# Side-chain swaps in a minibinder against a human NTR domain

The target is the NTR domain of human WAP, Kazal, immunoglobulin, Kunitz and NTR domain-containing protein 1.

Target sequence: CPVPRTPPCRACRLRSKLALSLCRSDFAIVGRLTEVLEEPEAAGGIARVALEDVLKDDKMGLKFLGTKYLEVTLSGMDWACPCPNMTAGDGPLVIMGEVRDGVAVLDAGSYVRAASEKRVKKILELLEKQAC

Starting binder: MKKLSKEELEKEKERQVRELREALEAVKEVVRMPPQKLEEEVEKLVEKLKKLGASPRERHLVYQALQRVHYKPGQFVRKIEEIVERRIEAIRAA

Predicted starting complex, target first:
């Protein structure tokens, strides 16, 4: 029997500030989730992101190489309450994560937010000022 | 669509294996060429894998390996060879 779902997801209430997340990330991109493979038994998965912009990339050369899609490993995911929201087909997202052994990785604490002009502009301003 | 005899089914499996290996070799021939050409051949390989029953995970792993080709082209090649050979094993086991 399915368990009734009454309370909202509490894990989503722990949100990193934009500037701190940007400073600690290895990459920050704007893109759309085109496919999400959930692997609940491993508390993980793989997401495919159609890249629209590369805001920061210390380790992968995405902009230089003209990369169109990024395959991101998802780690530490609770698919009963997915935070960040990793639903395929949503509008563009700002996604920040780390790179491990050349692979982009997100976890439950990673910054994933709807991409807005205001949010992207703030990120670019922080990067230009080298506010890290 | 016609039912295949056991002999016809095995010949079809071996044709599929040959075509998949040809797609793999085409990628390997262009691994050090400009990225557009490499991406074209990788897309052909991924489409062939998809038509031959490769899981979403298998296809995503090819794309993840491609992300690193400029740093470690030998690792890219070894990874796609591994993926293709596992798919071949699955085709022959069916």

Nothing here is measured in a lab: all structures and outcomes are computed predictions.

## Trial 1: Y63E

When Y63E is introduced into the starting binder, our first working design, predicted binding declines. The swap replaces an aromatic ring in helix 3 with an acid. Neither version has a reliable placement on the target, so contacts cannot explain the loss.

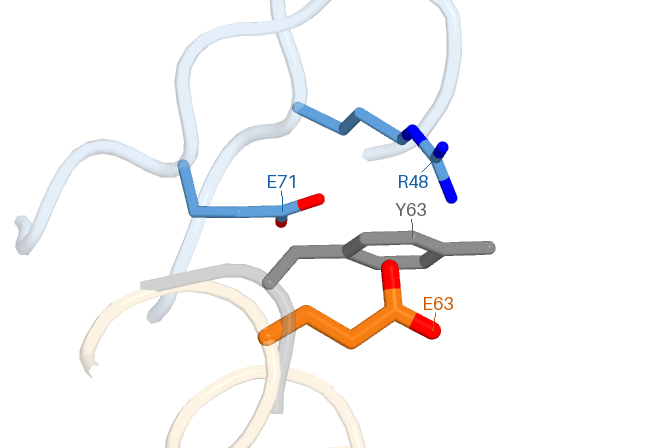
Y63E beside target Arg48 and Glu71, with the old side chain gray, the new one orange and target residues blue. The close-ups each come from a single predicted structure, whose polar contacts are dashed; the discussion ignores those that don't recur across predictions.

## Trial 2: Q64Y

Once Q64Y is made, the modelled interaction is undermined. A bulky ring replaces an amide in helix 3, and the binder's placement remains uncertain. Gln64 stays.

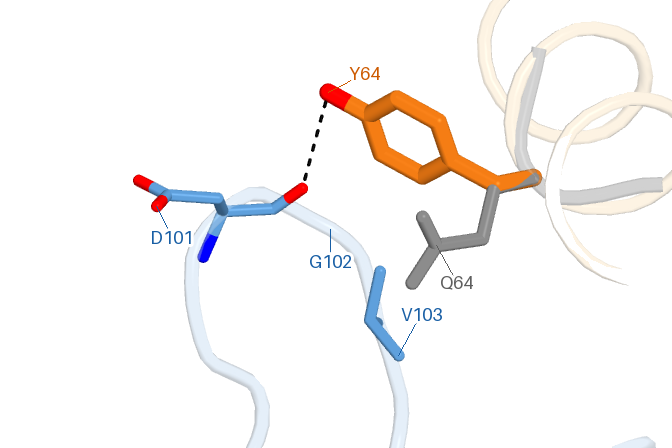
Q64Y near target Asp101, Gly102 and Val103, with the old binder overlaid on the new pose.

## Trial 3: P56L

Scoring P56L suggests slightly poorer predicted binding. Leucine frees the backbone from proline's constraint early in helix 3, but there is still no dependable interface to interpret.

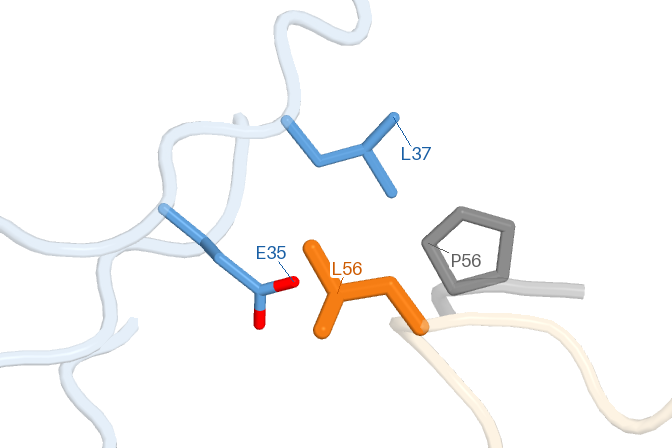
P56L with target Glu35 and Leu37.

## Trial 4: H60N

It would seem that H60N leaves predicted affinity lower. A small amide replaces a ring in helix 3, and with the docking unresolved, the cause is unknown. The binder keeps His60.

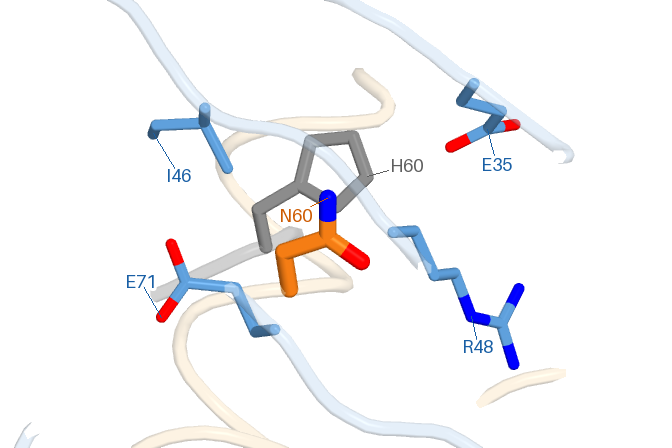
H60N with target Glu35, Ile46, Arg48 and Glu71.

## Trial 5: Y63D

When Y63D is introduced, predicted binding holds steady. No trustworthy contacts show why this shorter acid is tolerated where glutamate costs something. The working design is unchanged.

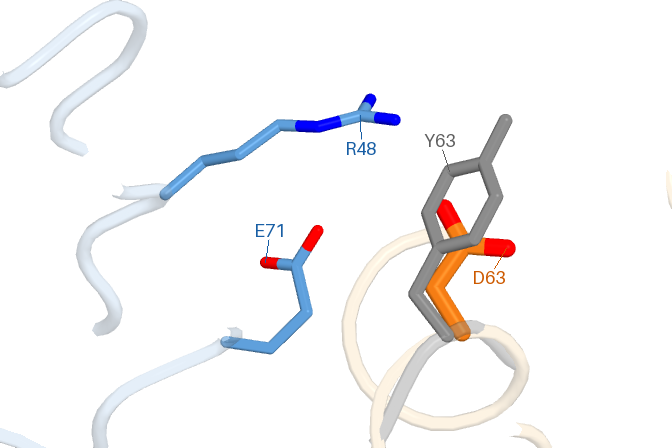
Y63D with target Arg48 and Glu71.

## Trial 6: R57M, H60Y and R68G

Once R57M, H60Y and R68G are made, the computed interaction stays about the same. Helix 3 loses two positive charges, but the binder still has no settled position, so this says little about any one residue. None of the swaps is kept.

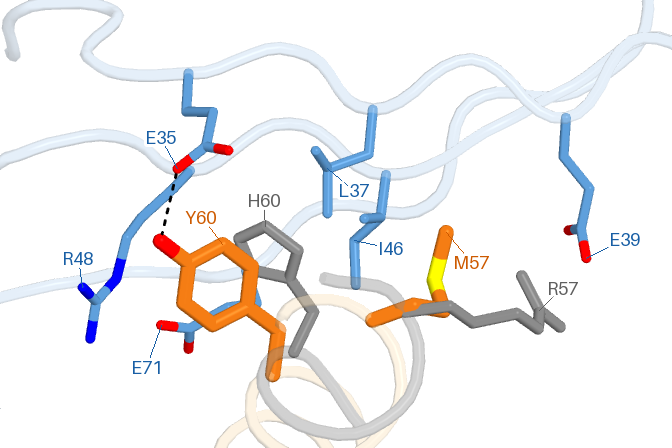
H60Y and R57M with target Glu35, Leu37, Glu39, Ile46, Arg48 and Glu71.

## Trial 7: Y63R

Scoring Y63R suggests far better predicted binding. The binder now docks credibly, with its Arg63 lying against target Glu71, although close to the like charge of target Arg48. A long, positive side chain plausibly suits that acidic neighbour. Since aspartate here does no harm, charge is probably only part of the story. Y63R enters the working design.

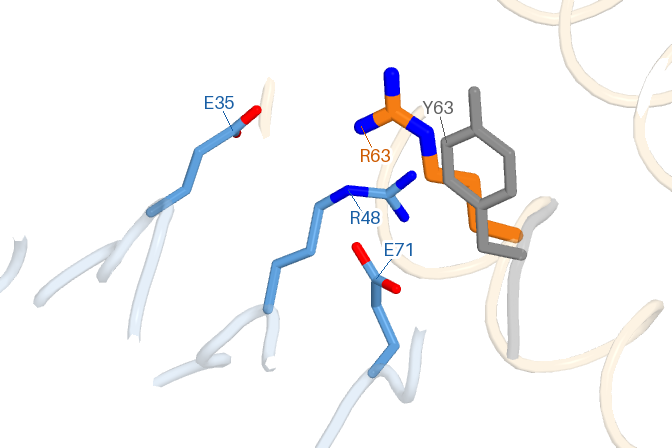
Y63R with target Glu35, Arg48 and Glu71.

## Trial 8: R68L

It would seem that R68L leaves predicted affinity higher. In helix 3, binder Arg68 hydrogen-bonds to the backbone of target Lys59, Met60 and Gly102. Leucine gives up those bonds but still rests against target Gly102 and Val103. Binder His60 also gains contact with target Arg48, and binder Tyr71 with target Met60. Perhaps this nonpolar patch is more cheaply covered by leucine than by a charge that must shed water. The swap is kept.

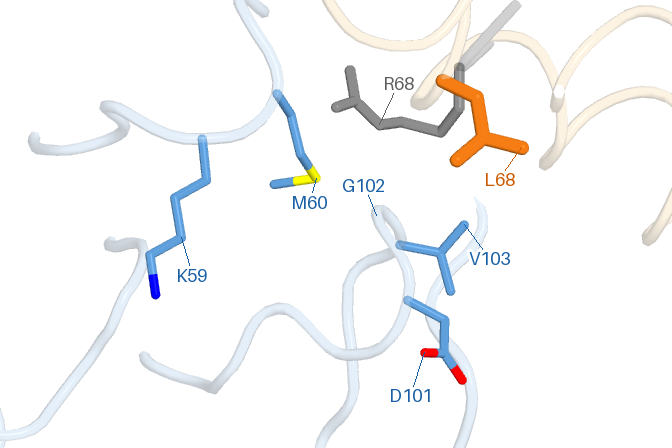
R68L with target Lys59, Met60, Gly102 and Val103.

## Trial 9: Q64I

When Q64I is introduced, predicted binding declines sharply. Binder Gln64 hydrogen-bonds to target Thr73 and to the backbone of target Glu71. Isoleucine touches target Ile46, Glu71 and Val103, but its side chain can make neither bond. That loss probably outweighs the salt bridges gained elsewhere, and Gln64 stays.

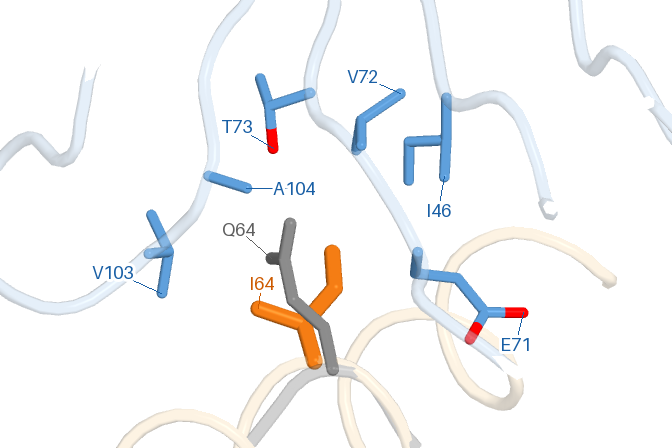
Q64I with target Ile46, Glu71, Thr73 and Val103.

## Trial 10: L68Q

Once L68Q is made, the modelled interaction is severely undermined. Glutamine bonds to the backbone of target Asp101 but no longer covers target Gly102, while binder His60 loses packing against target Leu37 and Glu71. Both polar residues at position 68 make hydrogen bonds yet trail leucine, suggesting that nonpolar fit matters more here. Leu68 remains.

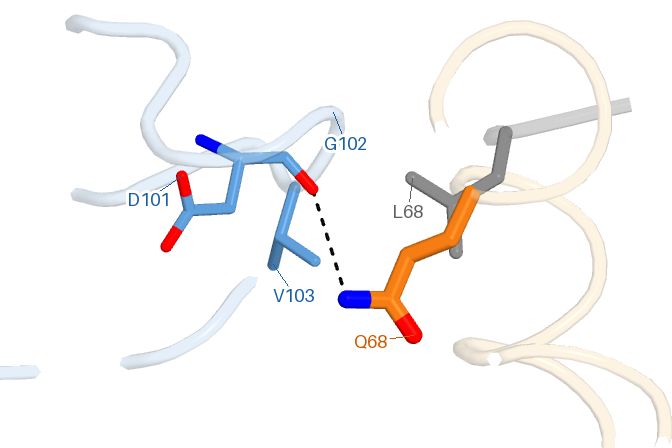
L68Q with target Asp101, Gly102 and Val103.

## Trial 11: R57E

Scoring R57E suggests far poorer predicted binding. Binder Arg57, in helix 3, forms a salt bridge with target Glu39. Reversing the charge likely turns attraction into repulsion, and the binder no longer docks reliably. The swap is dropped.

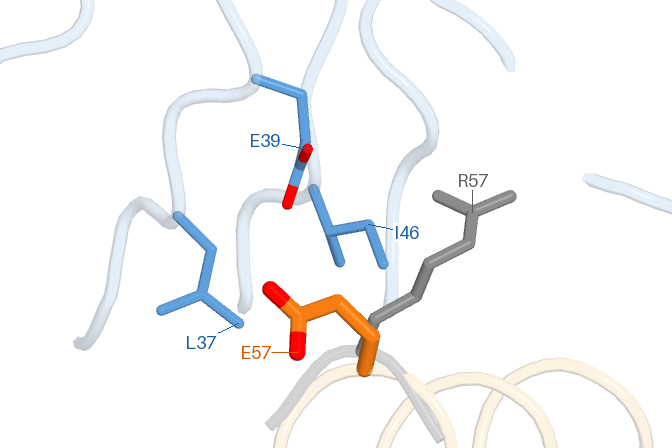
R57E with target Leu37, Glu39 and Ile46.

## Trial 12: L52A, V69A and H70Y

It would seem that L52A, V69A and H70Y leave predicted affinity about where it was. Binder position 52, in helix 2, has no consistent target contact either way. In helix 3, Ala69 only grazes target Leu65, which valine packs against, while Tyr70 keeps target Phe64 and trades target Gly61 for Leu65. Losses and gains may cancel. The working design stands.

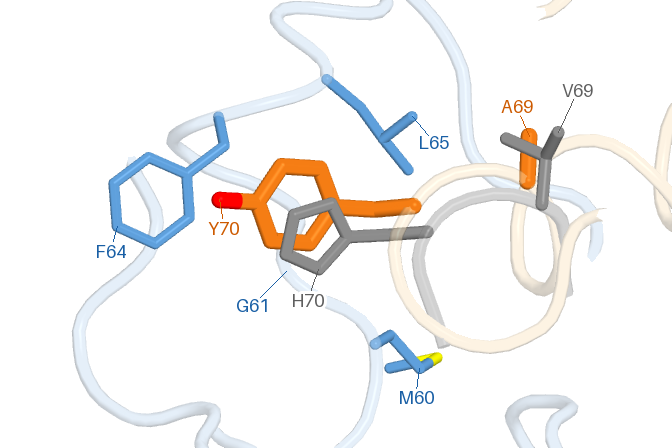
H70Y and V69A with target Met60, Gly61, Phe64 and Leu65.

## Trial 13: H60R

When H60R is introduced, predicted binding declines slightly. Binder His60 hydrogen-bonds to target Glu35 and Glu71 and nestles among target Leu37, Ile46 and Arg48. Arginine forms salt bridges with both acids but packs less broadly, and binder Arg63 loses its own packing. The added attraction apparently falls just short of repaying the poorer fit, so His60 stays.

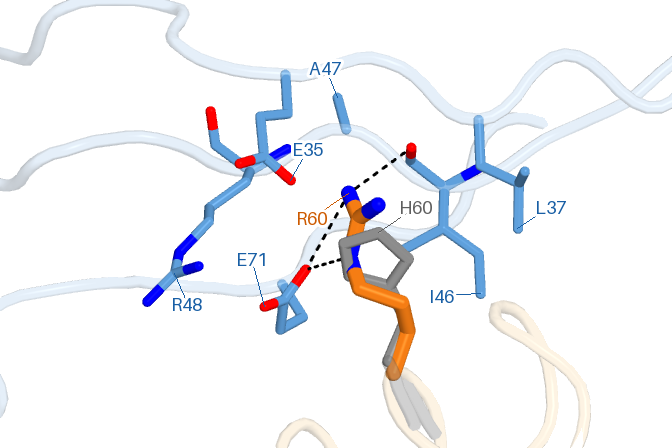
H60R with target Glu35, Leu37, Ile46, Arg48 and Glu71.

## Trial 14: E7K, E39L and P56I

Once E7K, E39L and P56I are made, the computed interaction is strengthened. In helix 2, binder Leu39 keeps glutamate's contact with target Thr67 and adds target Leu65, which binder Leu66 now also meets. Position 7, in helix 1, makes no lasting contact before or after. Ile56 only brushes target Leu37, where proline sits more snugly, and binder His60 loses some contacts, including its hydrogen bond to target Glu71.

Better hydrophobic cover of target Leu65 is a plausible cause, but no swap is tested alone. All three are carried forward.

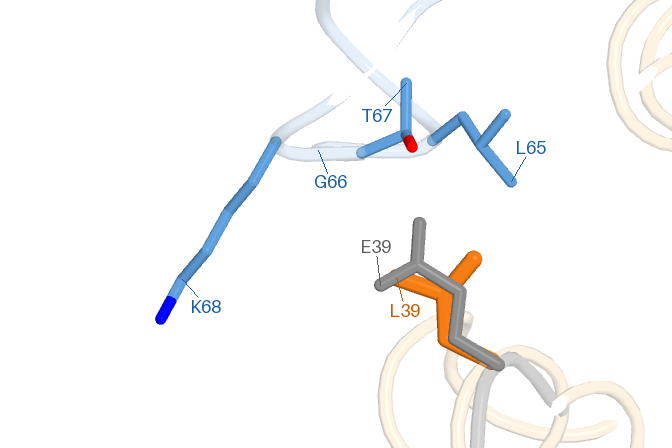
E39L with target Leu65, Gly66, Thr67 and Lys68.

## Trial 15: L66K

Scoring L66K suggests much poorer predicted binding. Binder Leu66, in helix 3, leans on target Leu65, and with lysine there the whole placement becomes uncertain. A charge is probably costly in this hydrophobic contact. Leu66 is retained.

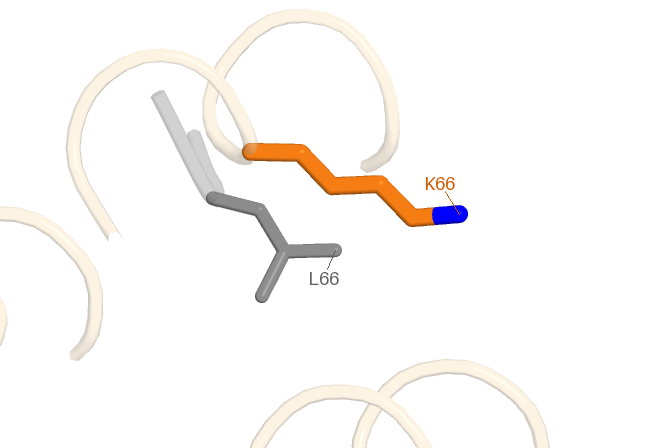
L66K with the old binder overlaid on the new pose and no target residue near enough to draw.

## Trial 16: P35K, Q64I and H70V

It would seem that P35K, Q64I and H70V leave predicted affinity far lower. In helix 2, binder Lys35 keeps proline's contact with target Leu65 and adds a bond to the backbone of target Phe64. Binder Val70 loses contact with that phenylalanine, and Ile64 again forfeits glutamine's hydrogen bonds. Given trial 9, Q64I may well be enough to explain the loss, though the others could contribute. None is kept.

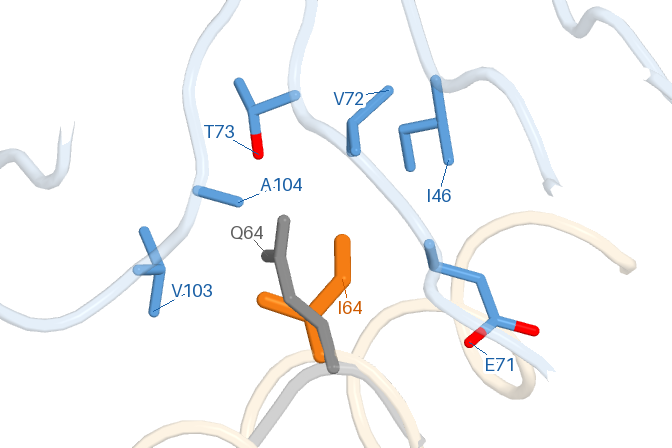
Q64I with target Ile46, Glu71, Thr73 and Val103.

## The final design

The best design is the working design from trial 14, carrying E7K, E39L, P56I, Y63R and R68L. It has a confidently modelled interface and is predicted to bind far better than the start.

Final sequence: MKKLSKKELEKEKERQVRELREALEAVKEVVRMPPQKLLEEVEKLVEKLKKLGASIRERHLVRQALQLVHYKPGQFVRKIEEIVERRIEAIRAA

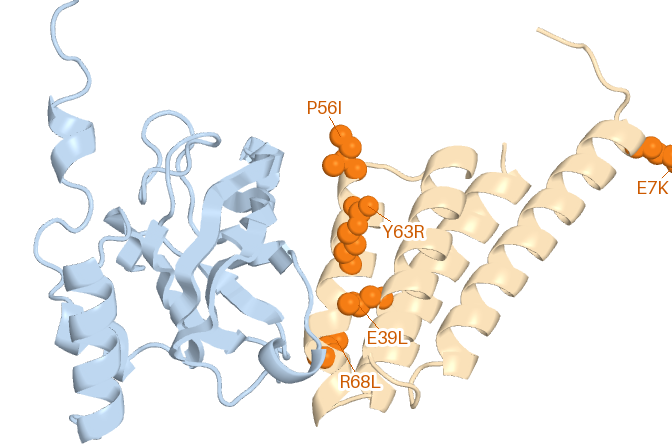
The final complex, with the target pale blue, the binder pale orange and side chains that differ from the start as orange spheres.

## What this target wants

The predictions favor an interface carried by binder helix 3. Along the target's strands, they favor Arg57 paired with target Glu39, Arg63 against target Glu71, and Gln64 bonding to target Thr73 and the Glu71 backbone. At binder position 60, histidine narrowly beats arginine.

Further along, they favor nonpolar side chains: binder Leu68 against target Gly102, and binder Leu66 against target Leu65, probably helped by Leu39 from helix 2. Binder Pro35, Leu61, Gln67, His70 and Tyr71 complete the modelled interface, though none is tested alone.

The predictions argue against an acid at binder position 57, a hydrophobic replacement at 64, lysine at 66 and polar side chains at 68. They also caution against counting on a new hydrogen bond or salt bridge when it comes at the expense of existing packing.